# Fitting a nanobody to NADPH-dependent 7-cyano-7-deazaguanine reductase

An arginine projects from a helix near the N-terminus of the target, NADPH-dependent 7-cyano-7-deazaguanine reductase, where two loops of the starting nanobody meet it. All structures and binding effects here come from computation, and none has been checked by experiment.

Target sequence: MLDAEKLRELRSILKTIPNEFEGREYTVELFTEELTSRCPFRGLPDFYRLRLIYVPDRDLVELKSLKFYLQGFRDVGITHESLLNVIFEDLLDLLKPRYLRAELYVNVRGGIRTTVRREHGEPCGTACGVREGTIPEGR

Starting nanobody: QVQLQESGGGLVQAGGSLRLSCAVSGITVSDAIMYWYRQAPGKQRELVAIIGLQGLTIYADSAKGRFTISRDNTKNTVYLQMDNLKPEDTAVYYCNANRRNTDYWGQGTQVTVSS

The predicted pose of the binder on its target:
């Protein structure tokens, strides 16, 4: 069951720092294997890898706050699909980036591999190294 | 300056319906995460519903199945449709916009549900 008040509290953890190169197009890519939540049906932990790609406008996400924000999901009962969408919406509002892509890779359970993806905006106009459909092996 | 103005509250019998409106100026409603909160006398303010930048909706357990949050971008307005109202829904209802982690609040509208 999705806890709206807990989600609102987690959102408040996020902070930004200024983009000192506003006006230049470049990509920021973040990856973590340290994302967990709880299965909303059985309460067992779920484990994820999360890839975030954005083209900043005014703001960059402050990485310490992002770490604590993601850690806060450890005890949240949430579906994989909802988890990605909550994170995506929070970052989209926080950063108001020119482009945001989020990819959530769910560790296999029950023989089904799940990947949840969401994307907003236009990637870099010069194709700044973001490649569709490529997942580096071993990463 | 950002302004939020709630309307549509009033007195209604249990089992009835109300539609609250939140007219917003100074920001675009699709550029903020929009919330409805409520506060009953002597109680803490509680979250009722959320609508995200691209329309993701999330509800508190007390509201699920009875309340619907929506928005109209052309009128820059957020709504809370409240159906099957109960006396425990009696409260002042507040609209809140959160943009870049800055909160903007309306003044609230009273909803009273009589038995």

Residues are numbered sequentially along each chain, without an antibody numbering scheme. Each candidate is built on and compared with the template, the best design so far. Changes are always to the nanobody.

## 1. I58→L/D103→Q

What follows from I58→L in CDR2 together with D103→Q in CDR3?

The pair is predicted to impair binding severely. In the template, I58 rests against target L2 and A4, while D103 forms a salt bridge with target R8. Glutamine gives up that charge pairing and leucine branches differently. The candidate has no reliable modeled pose, and either change could be responsible.

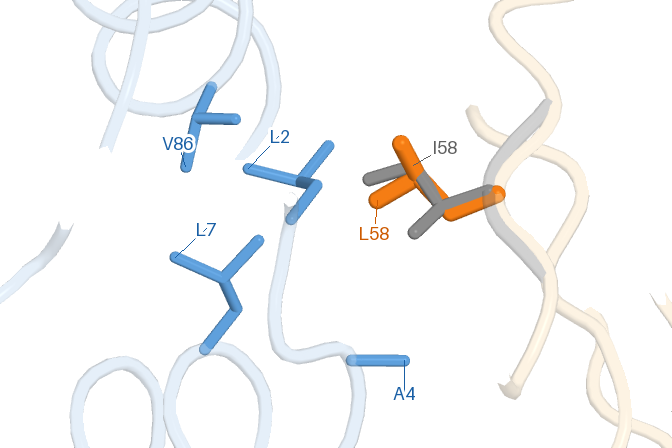
I58→L overlaid on the template's pose near target L2, A4, L7 and V86, with the old side chain gray, the new one orange and target residues blue. In every panel, a dashed line is a polar contact in that particular model; the discussion ignores those that don't recur across predictions.

## 2. L53→K/R100→E

How does the nanobody respond to L53→K in CDR2 and R100→E in CDR3?

The predicted effect is negative, and the candidate cannot be placed with confidence. L53 lies against target L92 and D93, and R100 pairs with target D59 while sitting near the like-charged target R58. Lysine may suit the partly nonpolar patch poorly, or glutamate may repel D59.

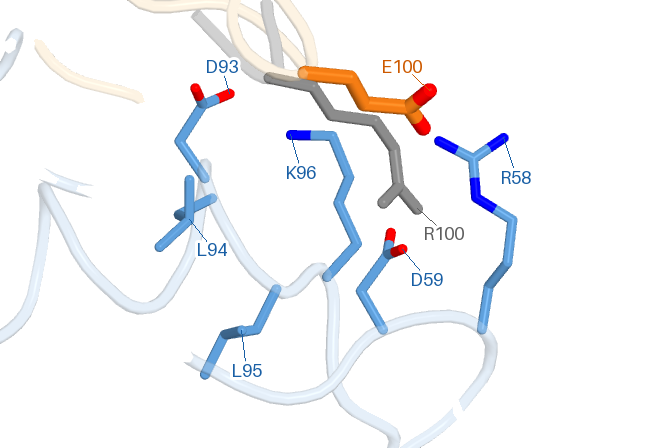
R100→E overlaid on the template's pose, with target R58, D59, D93 and K96.

## 3. D31→E/L53→F

What happens when D31→E in CDR1 accompanies L53→F?

Together they are predicted to diminish binding sharply, leaving the pose uncertain. D31 holds target K96 through a salt bridge and a backbone hydrogen bond. Glutamate keeps the charge but moves it outward, while phenylalanine adds bulk beside target L92. Either could spoil a close fit.

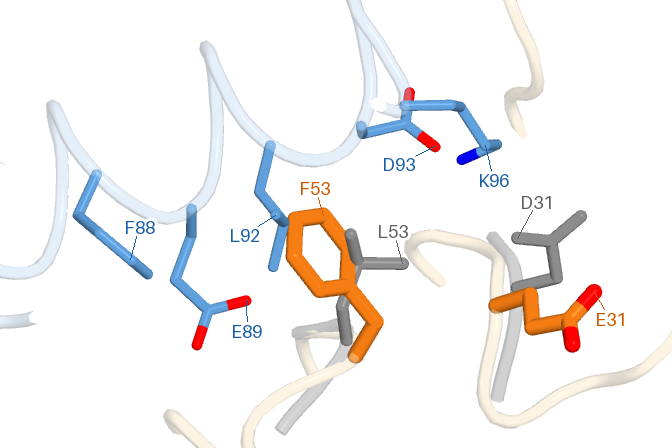
D31→E/L53→F overlaid on the template's pose, with target E89, L92, D93 and K96.

## 4. Q54→L

What does Q54→L in CDR2 do?

It is predicted to improve binding, and this candidate becomes the template. Glutamine hydrogen-bonds to target R118 and H120. Leucine instead nestles against both, keeping the contact with target L92 and the backbone hydrogen bond to target E89. Nanobody L56 also gains contact with target V86. Nonpolar packing appears to be worth more here than the lost hydrogen bonds.

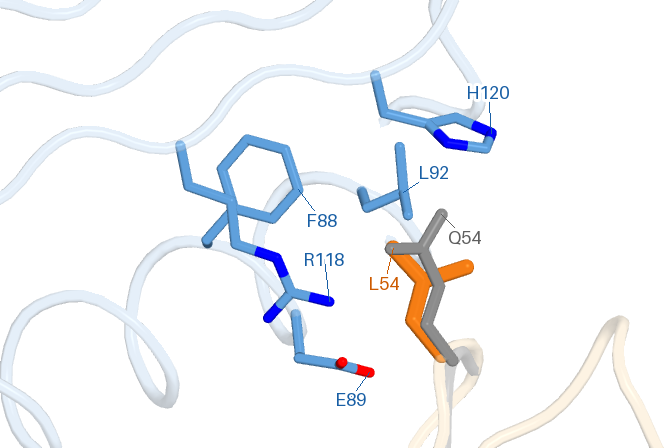
Q54→L among target F88, E89, L92, R118 and H120.

## 5. L54→R

And what about L54→R at the same position?

The predicted effect is strongly negative, with no dependable pose. Arginine would put a long, positive side chain where leucine meets target L92, R118 and H120. Crowding and repulsion from R118 are plausible causes, consistent with both uncharged residues faring better.

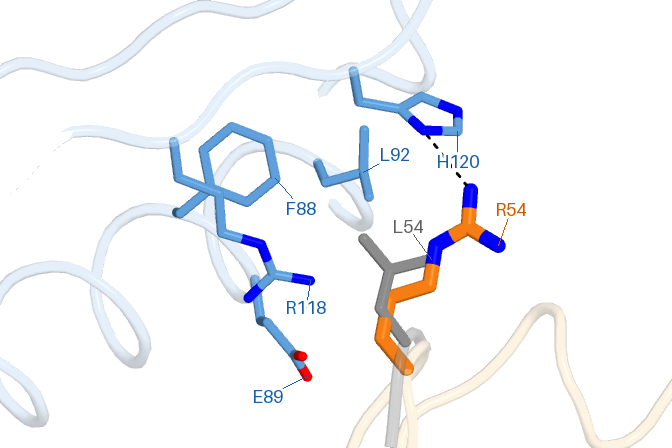
L54→R with target F88, E89, L92, R118 and H120.

## 6. I33→D

How does I33→D in CDR1 affect the complex?

This change is predicted to impair binding greatly, and no convincing pose emerges. I33 sits against target R11 and D93. Aspartate might in principle pair with the arginine, but it probably sacrifices packing and brings a negative charge too close to D93.

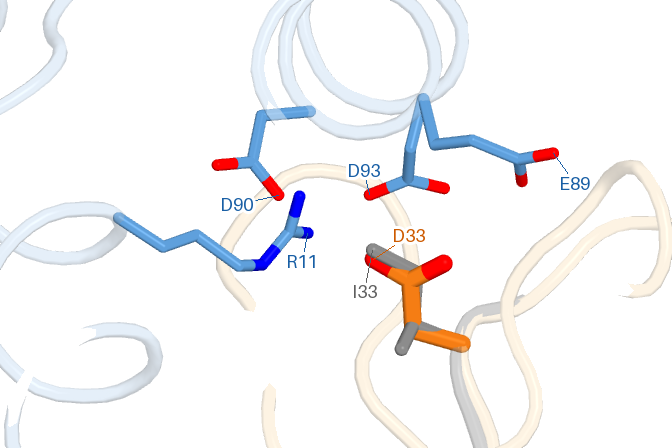
I33→D overlaid on the template's pose, with target R11, E89, D90 and D93.

## 7. Y35→T

What comes of Y35→T, also in CDR1?

The candidate loses its well-defined pose, and the change is predicted to diminish binding steeply. The tyrosine lies against target R8, and aromatic rings make good partners for arginine's flat tip and long stalk. Threonine is probably too short to supply that surface.

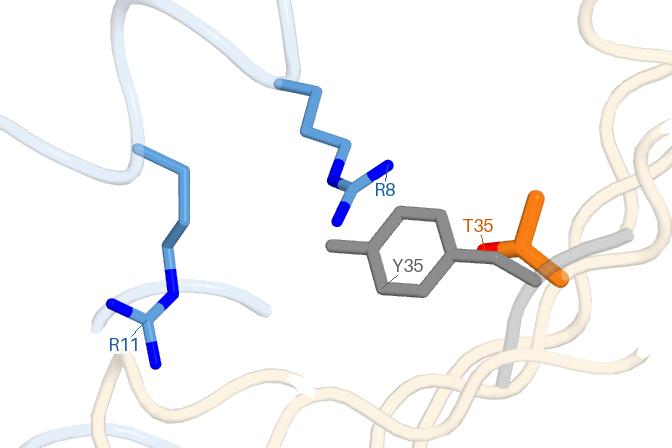
Y35→T beside target R8 and R11.

## 8. Y59→S/R100→L

What is the result of combining Y59→S in CDR2 with R100→L?

The predicted effect is heavily negative, and the placement is unreliable. Nanobody Y59 only grazes target L2 and A4, though its ring could support the nanobody's own structure. Leucine at 100 cannot keep the salt bridge to target D59. The two costs cannot be separated.

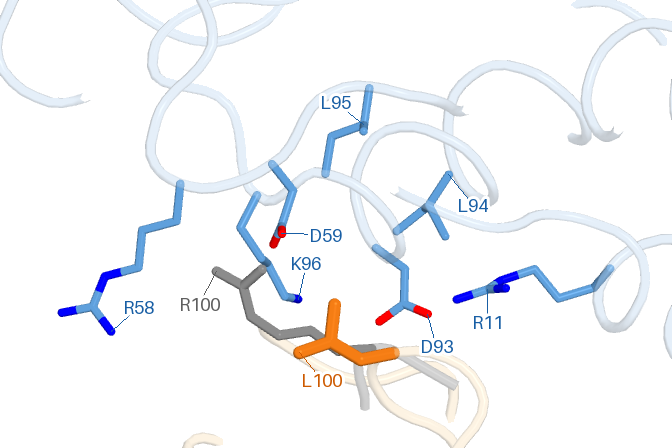
R100→L with target R11, R58, D59, D93 and K96.

## 9. N101→L

Where does N101→L in CDR3 lead?

It is predicted to boost binding and is kept in the new template. Asparagine hydrogen-bonds to the backbone of target L14, whereas leucine settles against target R11 and L94. Covering this nonpolar surface, which may include the arginine's stalk, seems to outweigh the lost bond.

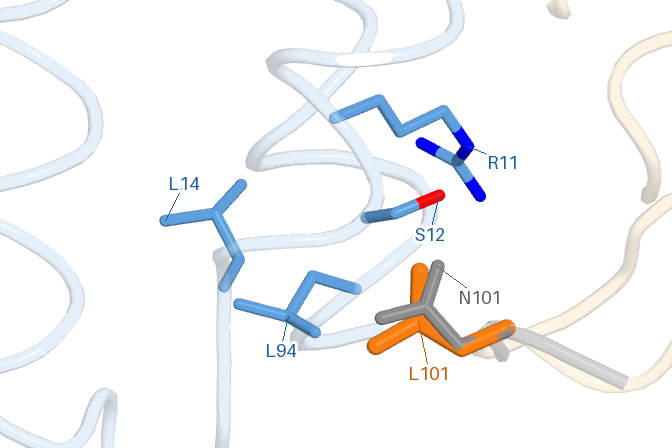
N101→L near target R11, S12, L14 and L94.

## 10. I58→V

What does I58→V do on its own?

Binding is predicted to stay about the same, so the template stands. Valine touches target L2, A4 and L7 just as isoleucine does in this template. Both are nonpolar and branch close to the backbone, and isoleucine's extra carbon apparently adds little.

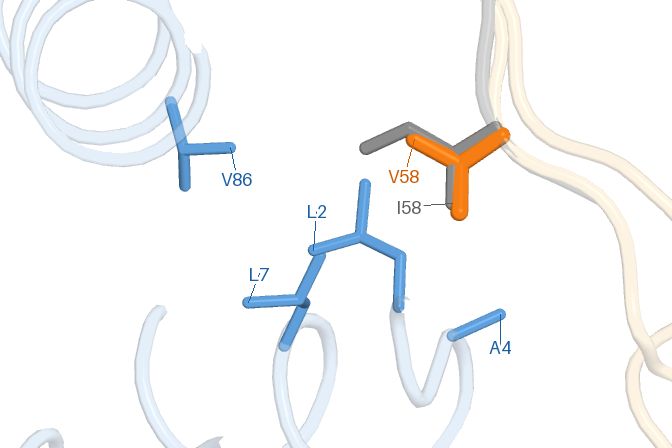
I58→V with target L2, A4, L7 and V86.

## 11. G52→A

How does G52→A in CDR2 fare?

The change is predicted to impair binding. Glycine just brushes target E89, while alanine makes fuller contact with it, so the contacts alone do not explain the loss. The methyl group may crowd E89, or the loop may need glycine's backbone freedom.

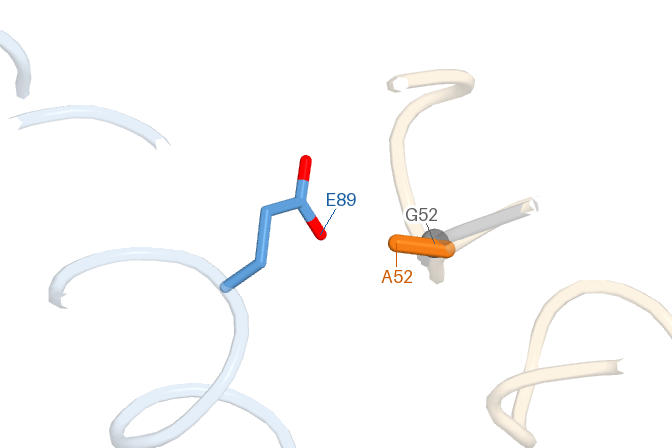
G52→A beside target E89.

## 12. I58→V/N98→L

What happens when I58→V is joined by N98→L in CDR3?

The predicted effect is positive, and both changes enter the template. V58 retains the contacts with target L2, A4 and L7. L98 leans on target R11, to which asparagine hydrogen-bonds. Nanobody R100 gains a backbone hydrogen bond to R11, while L101 loses touch with that arginine. Since I58→V alone is neutral in candidate 10, N98→L is the likely source of the gain.

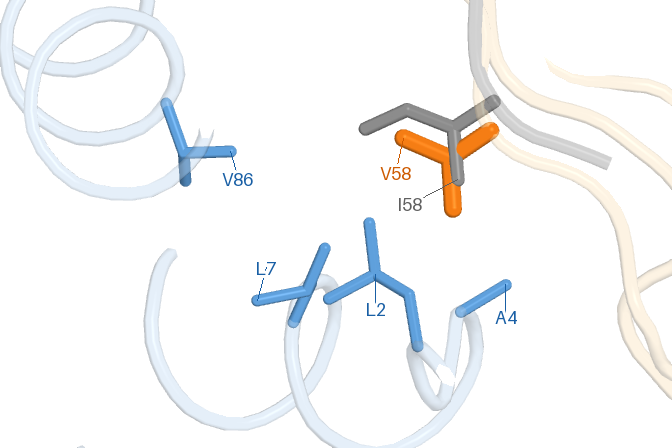
I58→V among target L2, A4, L7 and V86.

## 13. G52→A

What does G52→A do in this updated template?

Here it is predicted to diminish binding drastically, and no trustworthy pose remains. The template's glycine again lies at the edge of target E89. A loss in both settings suggests that this position has little tolerance for even a methyl group.

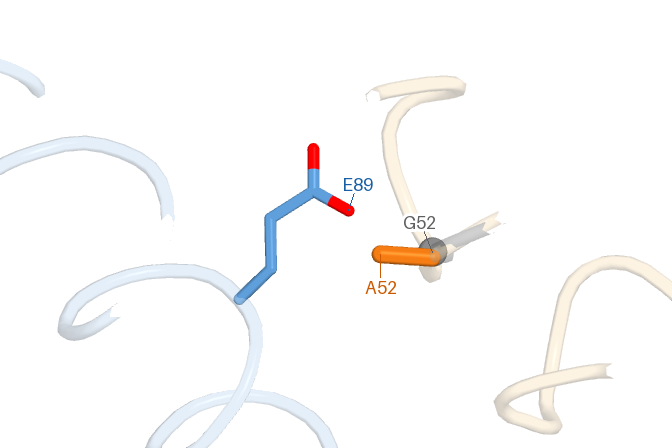
G52→A overlaid on the template's pose beside target E89.

## 14. I50→K/L98→Y

What follows from I50→K in CDR2 with L98→Y?

The combination is predicted to impair binding profoundly, with the pose unresolved. I50 contacts the small, nonpolar target A4, and L98 contacts target R11. Lysine could bury a charge without a partner, and tyrosine could be too large for its space. Neither is tested alone.

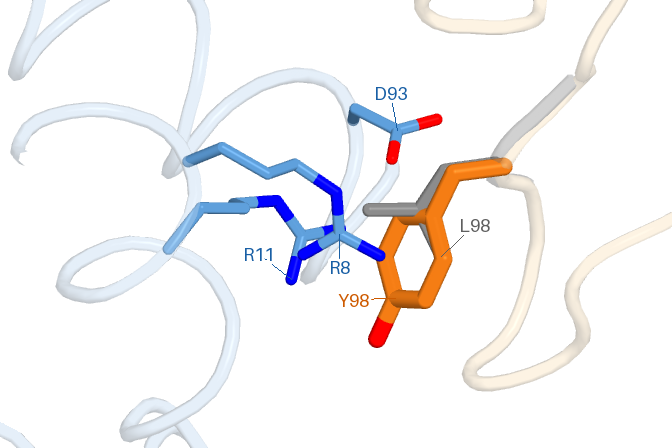
L98→Y overlaid on the template's pose, with target R8, R11 and D93.

## 15. L53→I/R100→Q

How do L53→I and R100→Q perform together?

They are predicted to improve binding, and both are carried forward. I53 preserves leucine's contacts with target L92 and D93 and its backbone hydrogen bond to target E89.

Q100 replaces the salt bridge to target D59 with a hydrogen bond and adds another to the backbone of target L94. It keeps the backbone hydrogen bonds to target R11 and D93, and no longer places a positive charge near target R58. Elsewhere, nanobody L56 gains contact with E89 and L101 loses contact with L94. Relief of repulsion is a plausible benefit, but neither change can be credited separately.

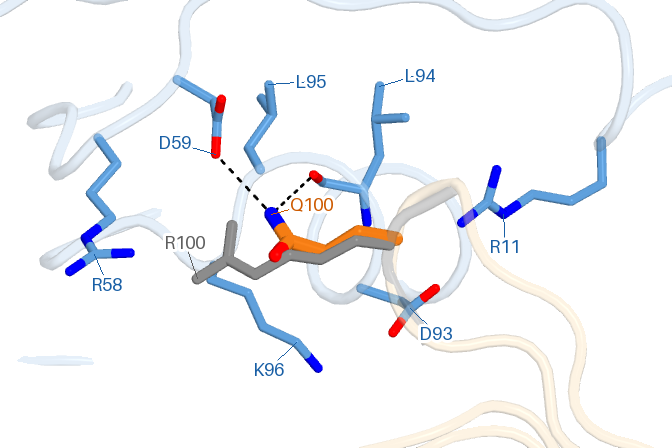
R100→Q among target R11, R58, D59, D93, L94 and K96.

## The resulting design

Candidate 15 is the best overall, carrying L53→I/Q54→L/I58→V/N98→L/R100→Q/N101→L. Its interface is modeled with confidence, and it is predicted to bind far better than the starting nanobody.

Final nanobody: QVQLQESGGGLVQAGGSLRLSCAVSGITVSDAIMYWYRQAPGKQRELVAIIGILGLTVYADSAKGRFTISRDNTKNTVYLQMDNLKPEDTAVYYCNALRQLTDYWGQGTQVTVSS

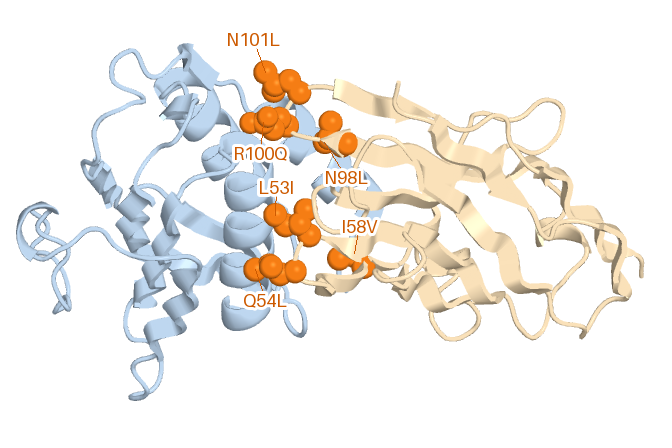
The final complex, with the target pale blue, the nanobody pale orange and side chains that differ from the start shown as orange spheres.

## What this target wants from a binder

The predictions favor nonpolar side chains over much of this site, even beside charged target residues. In CDR2, they favor leucine at 54 against target F88, L92, R118 and H120, flanked by aliphatic residues at 53 and 56 around target E89. I50 and either valine or isoleucine at 58 cover the target's N-terminal patch, with framework L47 alongside.

Target R11 is best met by nanobody I33 and L98, and target R8 by the ring of Y35. Leucine at 101 is favored when introduced, although its contacts do not persist in the final model.

The favored design keeps polar groups where they have partners: nanobody D31 with target K96, D103 with target R8, and the neutral Q100 with target D59 and the L94 backbone. These three positions are only changed in pairs, so their individual importance is less certain.

The predictions argue against arginine at 54, aspartate at 33, threonine at 35 and alanine in place of G52. Lysine at 50 or 53, large rings at 53 or 98, and glutamate or leucine at 100 appear only in unfavorable pairs and deserve caution.